The binder covers a mostly helical surface near the N terminus of its target, an acyl carrier protein from Enterobacterales. Small and hydrophobic side chains line the middle of this patch, with glutamates at one end, a lysine at the other and a tryptophan-bearing loop alongside. The binder is a nanobody of 119 residues that meets the surface with its three binding loops, CDR1, CDR2 and CDR3.

Target sequence: MNELDEALSGYLVTQAAKVLKCSPDIIEWESDIDEYGFESMEVNQYCVDLNKFFSIKLTPVVFLEVNSLQGLSEYLKKHHFNRLEMTFL

Starting binder sequence: QVQLQESGGGLVQAGGSLRLSCAASERIFGILSMGWYRQAPGKEREFVATIDILDDTNYADSVKGRFTISRDNAKNTVYLQMNSLKPEDTAVYYCAASVFRSGRATYYWGQGTQVTVSS

Folding the sequences together gives this model.
């Protein structure tokens, strides 16, 4: 595991738990996000939070292509690597 | 394996202050939160304060307004500033970290530091 992967996963889980108002323990990294409570409102808010934190422009449409936090992590590393690096490293 | 090291404990008069520190033995990049718990003799361990990676804090009602949790820029060290100390705050104070690894939250604990508040 590299430093970026760990930092990104920690952030994505923490922010998701805040949006869902739940313990991080219920966040399932590989599961489809709607399996544990992400609906349209939560997805919208999550995108707002991620856009603010990383200074990027996600829309909920990204979750039609990736459906898990694991998938989102891979998407962010592929398309926004410099922003992740500036934020965590 | 992550190891947490507390420091700053000791003996202080009621009304005094102490600052506890907790440092991780290595950089932790998957951290979810760090916090403090305490255990007085003959009692169960109780929550004191937490701070998460977004700097949101939570406090037990018994310490709210007197204790302040913070962390440094490197996110490897957490502090607990304890003001207006009371004899009831006497306990061993434990640092804890929650870290996201292998798809789930994993918890690590320090060995504890004694805080004794004399009247």
């Amino acid at each position: 595991m590299n430093e970026l992967d760990e930092a990104l996963s920690g952030y994505l889980v923490t922010q998701a738990a805040k949006v869902l108002k739940c313990s991080p323990d219920i966040i399932e990294w590989e599961s489809d996000i709607d399996e544990y409570g992400f609906e349209s409102m939560e997805v919208n808010q999550y995108c707002v939070d991620l856009n603010k934190f990383f200074s990027i422009k996600l829309t909920p449409v990204v979750f039609l292509e990736v459906n898990s936090l694991q998938g989102l992590s891979e998407y962010l590393k592929k398309h926004h690597f410099n922003r992740l690096e500036m934020t965590f490293l | 394996q992550v190891q947490l090291q507390e420091s700053g404990g000791g003996l202080v008069q009621a009304g005094g202050s102490l600052r506890l520190s907790c440092a991780a033995s290595e950089r932790i990049f998957g951290i979810l939160s760090m916090g403090w718990y305490r255990q007085a003799p003959g009692k169960e361990r109780e929550f004191v304060a937490t701070i998460d990676i977004l700097d949101d804090t939570n406090y037990a009602d018994s310490v709210k307004g007197r204790f302040t949790i913070s962390r440094d820029n490197a996110k490897n060290t957490v502090y607990l500033q304890m003001n207006s100390l009371k004899p009831e705050d006497t306990a061993v104070y434990y640092c804890a970290a929650s870290v996201f690894r292998s798809g789930r939250a994993t918890y690590y604990w320090g060995q504890g530091t004694q805080v004794t508040v004399s009247s």

All structures and outcomes here are computed rather than measured, so real binding may differ. Residues are numbered sequentially along each chain, without an antibody numbering scheme. Each trial is made on the best design so far, called the template, and is compared with it.

## Trial 1: position 100

Does F to W at position 100 weaken or strengthen the binder's grip on the target?

Prediction: It strengthens it. In CDR3, the binder's F100 rests against the target's S9, V13 and W29. Tryptophan keeps S9 and V13 and meets I27 in place of W29, which suggests that its larger ring system reaches further across this hydrophobic patch. W100 joins the template.

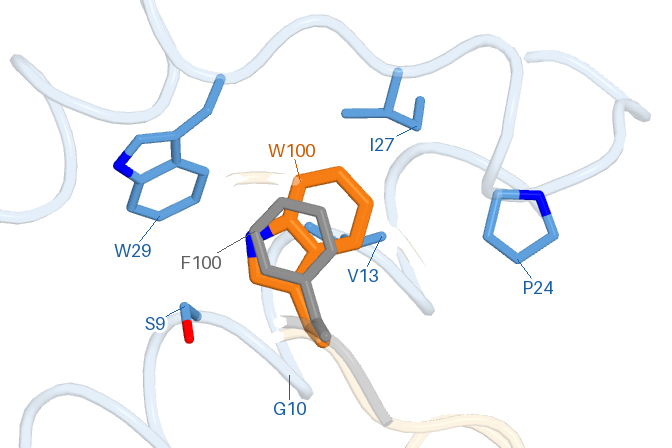
F to W at position 100, with the old side chain in gray, the new one in orange and target residues, including S9, V13, I27 and W29, in blue. Throughout, dashed lines are the polar contacts of just the one model drawn; the discussion ignores those that don't recur across predictions.

## Trial 2: position 53

Is the design a worse binder than the template after I to A at position 53?

Prediction: Yes, it binds worse. The binder's I53, in CDR2, lies against the target's Y11 and T14, whereas alanine reaches only T14. Losing nonpolar contact with the tyrosine is the likely cost, and I53 stays.

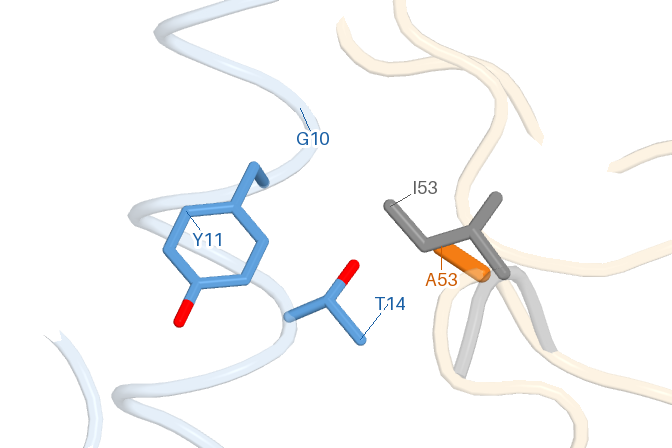
I to A at position 53, beside the target's G10, Y11 and T14.

## Trial 3: position 103

Does G to L at position 103 make the binder–target association less stable?

Prediction: Yes, it becomes less stable. The binder's G103, in CDR3, only grazes the target's W29, while leucine settles against it. The added contact brings no net benefit, perhaps because the loop needs glycine's small size or backbone freedom. The template keeps G103.

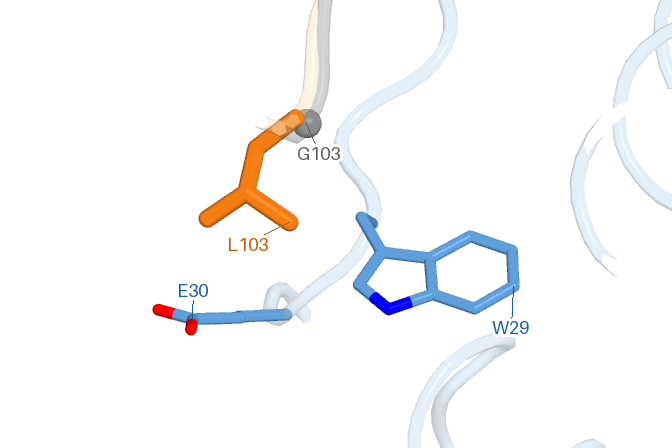
G to L at position 103, near the target's W29 and E30.

## Trial 4: position 27

Is R to S at position 27 favourable or unfavourable for binding?

Prediction: Unfavourable. The binder's R27, in CDR1, just brushes the target's F88, and serine makes no lasting contact with the target. Arginine's reach may be useful here, though so light a touch is only a partial explanation. R27 is retained.

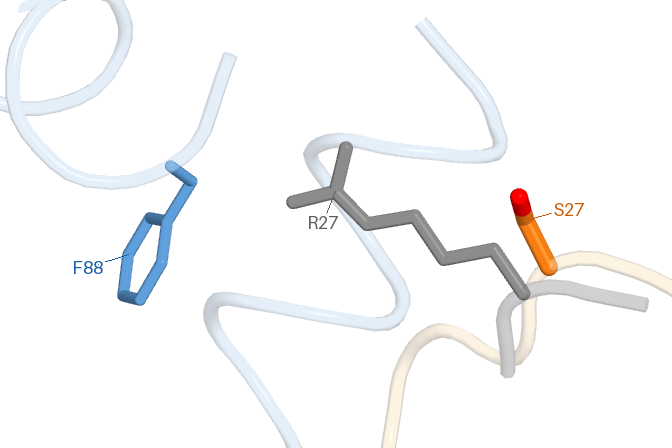
R to S at position 27, with the target's F88.

## Trial 5: position 103

Does G to W at position 103 favour binding or disfavour it?

Prediction: It strongly disfavours it. Glycine sits at the fringe of the target's W29, but the tryptophan variant cannot be placed reliably on the target, so its contacts are unknown. Together with the leucine result, this suggests that bulk is poorly tolerated at this point in CDR3. G103 stays.

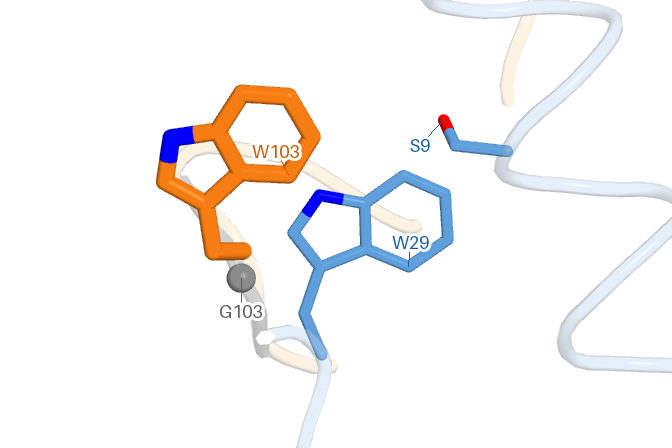
G to W at position 103, with the target's S9 and W29.

## Trial 6: position 29

Is the binder's grip weakened or strengthened by F to N at position 29?

Prediction: It is weakened. Both side chains at this CDR1 position lie against the target's E3 and E6, and the variant even gains a salt bridge from the binder's R27 to the target's E3. The contact partners alone do not explain the decline, but a small amide probably covers the helix less well than a broad aromatic ring. F29 is kept.

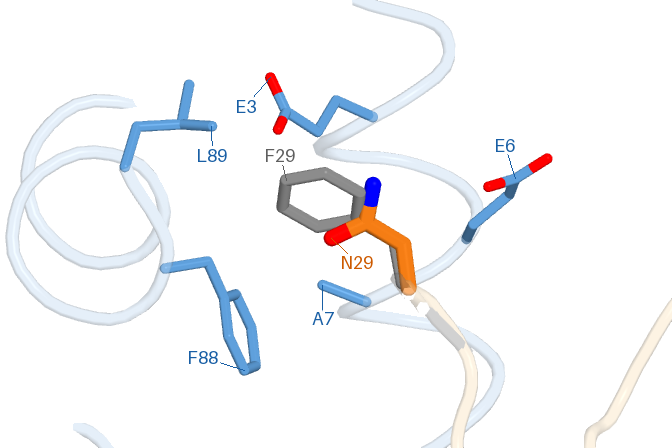
F to N at position 29, among the target's E3, E6, A7, F88 and L89.

## Trial 7: position 31

After I to S at position 31, does the design bind worse than the template?

Prediction: No, it binds better. Either residue in this part of CDR1 only skims the target's G10 and T14. Elsewhere, the binder's R27 gains a hydrogen bond to the backbone of the target's F88, so the benefit may come indirectly from how the loop settles. S31 is carried forward.

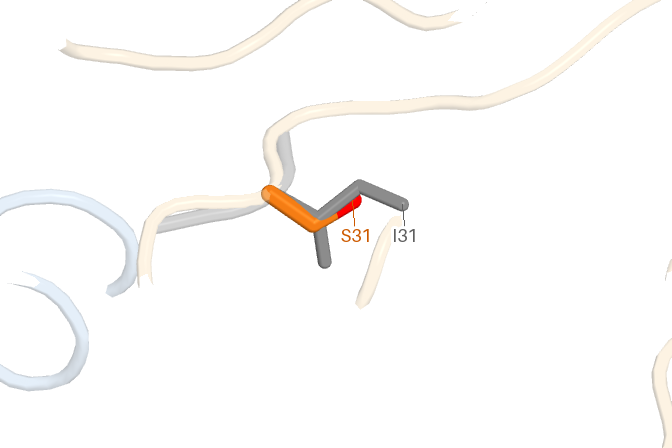
I to S at position 31, with no target residue close enough to be drawn.

## Trial 8: position 30

Does G to K at position 30 destabilise the complex?

Prediction: Yes, it becomes far less stable. The binder's G30 sits lightly against the target helix at E6, A7 and G10. With lysine, no dependable bound arrangement emerges. A long, charged side chain plausibly has no room so near the helix, or it may disturb the shape of CDR1. The template keeps G30.

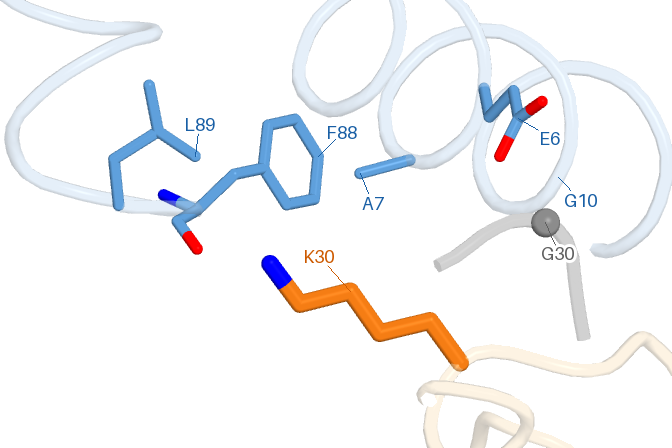
G to K at position 30, with the variant laid onto the earlier design's pose near the target's E6, A7, G10, F88 and L89.

## Trial 9: positions 27 and 52

Are R to I at position 27 and D to G at position 52, taken together, favourable or unfavourable for binding?

Prediction: Highly unfavourable. In the template, the binder's R27 hydrogen-bonds to the backbone of the target's F88, while its D52, in CDR2, touches the target's T14 and forms a salt bridge with K18. Neither new side chain can make those polar interactions, and the variant's position on the target is uncertain. The cost cannot be assigned to either mutation alone, and both are dropped.

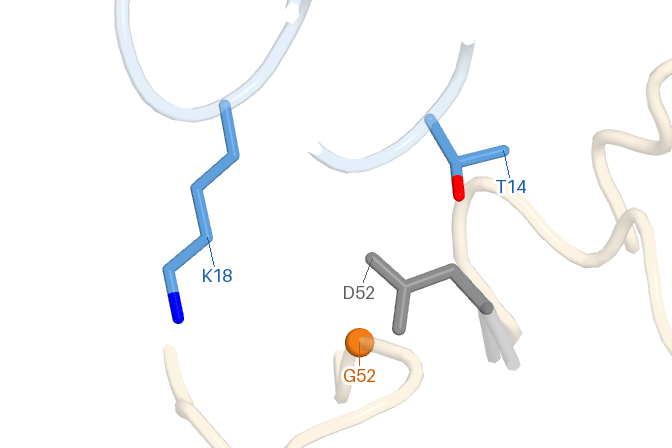
D to G at position 52, beside the target's T14 and K18.

## Trial 10: position 100

Is binding favoured or disfavoured by W to F at position 100?

Prediction: It is heavily disfavoured. In the current template, W100 spans the target's S9, V13, I27 and W29. Phenylalanine loses I27, and a new salt bridge between the binder's R101 and the target's E6 does not compensate. This points again to the value of reaching I27, and W100 stays.

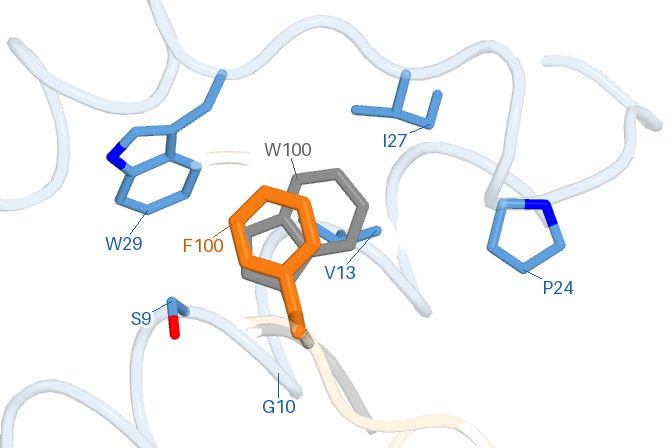
W to F at position 100, with target residues including S9, V13, I27 and W29.

## Trial 11: positions 100 and 106

Do W to F at position 100 and T to I at position 106 together loosen or tighten the grip?

Prediction: They loosen it greatly. Phenylalanine again keeps the target's S9, V13 and W29 but gives up I27. The binder's position 106 has no consistent contact with the target as either residue. Since the mutation at 100 causes a large drop by itself, it probably accounts for this one, and I106 offers no evident rescue. Neither mutation is kept.

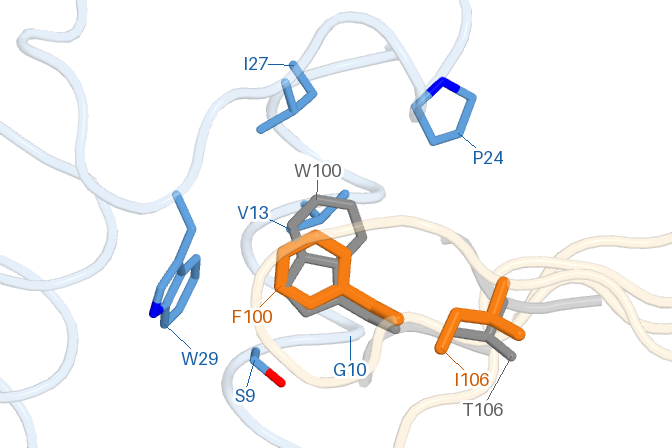
W to F at position 100 and T to I at position 106, with target residues including V13, I27 and W29.

## Trial 12: position 29

Does F to I at position 29 leave the design a worse binder than the template?

Prediction: Yes, it binds far worse. The binder's F29 rests on the target's E3 and shares a backbone-to-backbone hydrogen bond with A7. Isoleucine touches both but lacks that bond. The binder's R27 also loses its bond to the target's F88, although R27 and R101 gain salt bridges to the target's E3 and E6, respectively. The aromatic ring may seat CDR1 in a way that neither isoleucine nor asparagine reproduces. F29 remains.

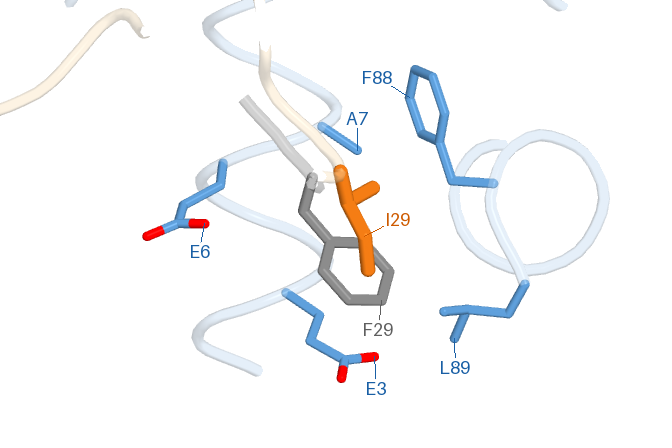
F to I at position 29, near the target's E3, E6, A7, F88 and L89.

## Trial 13: position 31

Is the association less stable with S to L at position 31?

Prediction: No, it becomes more stable. Serine makes glancing contact with the target's G10 and T14, and leucine only with G10, so the contacts do not explain the gain. Both rank above the original isoleucine, which hints that branching next to the backbone matters more here than polarity. L31 enters the template.

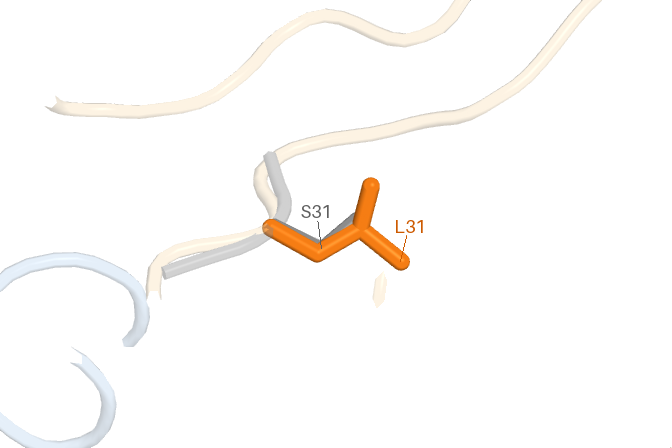
S to L at position 31, with no target residue near enough to appear.

## Trial 14: position 100

With the binder's L31 in place, is W to F at position 100 favourable or unfavourable for binding?

Prediction: Unfavourable. The smaller ring once more holds the target's S9, V13 and W29 while losing I27. The penalty is less severe than on the previous template, but the preference is the same, and W100 is retained.

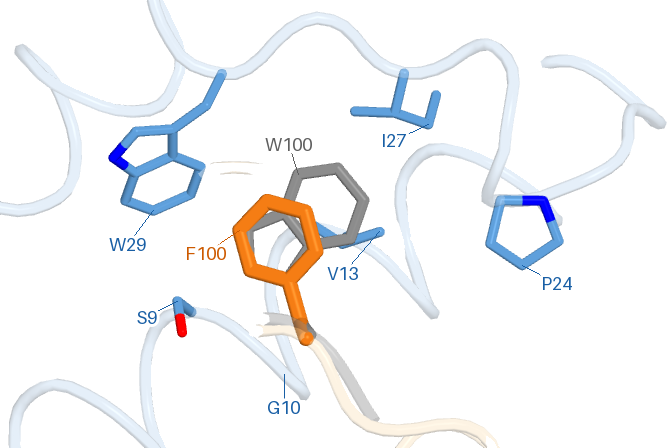
W to F at position 100, facing the target's S9, G10, V13, P24, I27 and W29.

## Trial 15: position 52

Does D to P at position 52 work for binding or against it?

Prediction: Strongly against it. The binder's D52 lies against the target's T14 and pairs with its K18, whereas the proline variant has no trustworthy placement. Proline restricts the backbone and removes a backbone hydrogen-bond donor, so it may distort CDR2 as well as taking away a polar side chain. The template is unchanged.

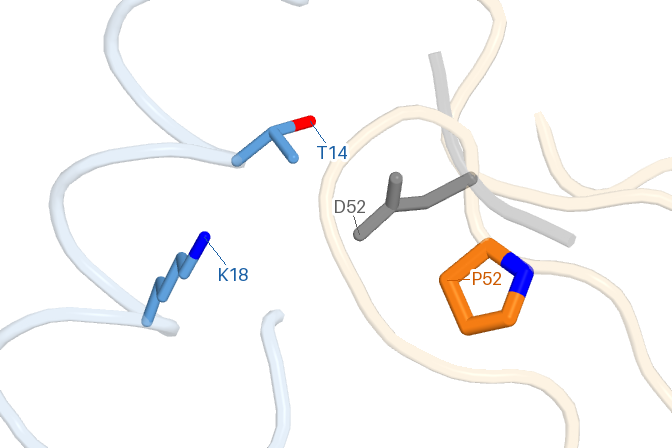
D to P at position 52, with the target's T14 and K18.

## Trial 16: positions 34 and 52

Do M to R at position 34 and D to N at position 52 together weaken or strengthen the grip?

Prediction: They strengthen it. The binder's position 34, in CDR1, makes no persistent contact with the target before or after. N52 keeps the contact with the target's T14 and gives up the salt bridge to K18, so that bridge is dispensable in this combination. Asparagine's resemblance to aspartate may preserve a loop shape that glycine and proline do not. The contacts do not explain the improvement, and neither mutation can be credited alone. Both are carried forward.

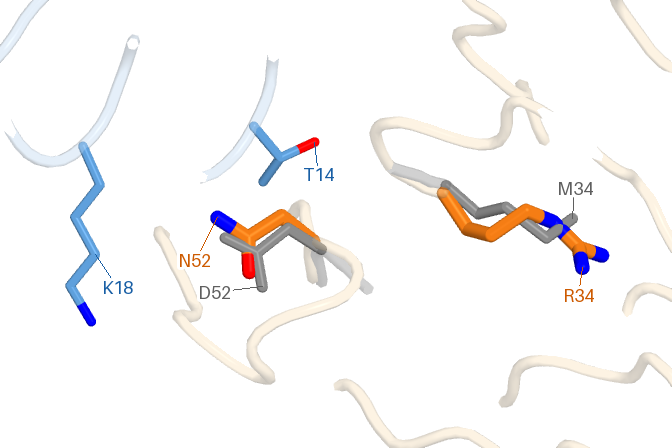
D to N at position 52 and M to R at position 34, with the target's T14 and K18.

## Which design ranks highest?

The design from trial 16 is the best overall and is predicted to bind far better than the start, with a confidently modelled interface. It carries I to L at position 31, M to R at position 34, D to N at position 52 and F to W at position 100.

Final binder sequence: QVQLQESGGGLVQAGGSLRLSCAASERIFGLLSRGWYRQAPGKEREFVATINILDDTNYADSVKGRFTISRDNAKNTVYLQMNSLKPEDTAVYYCAASVWRSGRATYYWGQGTQVTVSS

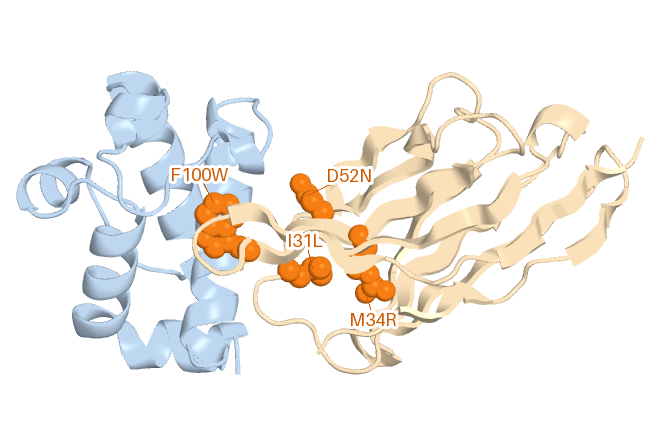
The whole final complex, with the target in pale blue, the binder in pale orange and the side chains that differ from the start as orange spheres.

## What does this target want from a binder?

The predictions favour broad nonpolar coverage of the helix and its neighbouring loop. In CDR3, that means tryptophan at 100, reaching across the target's S9 and V13 to I27. In CDR2, it means a hydrophobic side chain at 53 long enough to meet the target's Y11. The binder's L54 covers the target's Y11, T14, Q15 and K18, its D56 forms a salt bridge with that lysine, and its L32, in CDR1, covers the target's G10, V13 and P24, though no trial tests these three positions.

In CDR1, the predictions favour an aromatic ring at 29 over the target's E3 and E6, glycine at 30 with its backbone hydrogen-bonded to that of E6, and arginine at 27 reaching the backbone of the target's F88. Leucine is the preferred residue among those tried at 31, despite its slight contact. Position 52 appears to suit a short polar side chain against the target's T14, with asparagine tested only alongside arginine at 34.

The predictions argue against bulky replacements for the binder's glycines at 30 and 103, proline at 52, and smaller side chains at 27, 29, 53 and 100. They also caution against judging a design by its salt bridges, since variants that gain them with the target's E3 or E6 still rank lower when they give up the preferred aromatic residue at 29 or 100.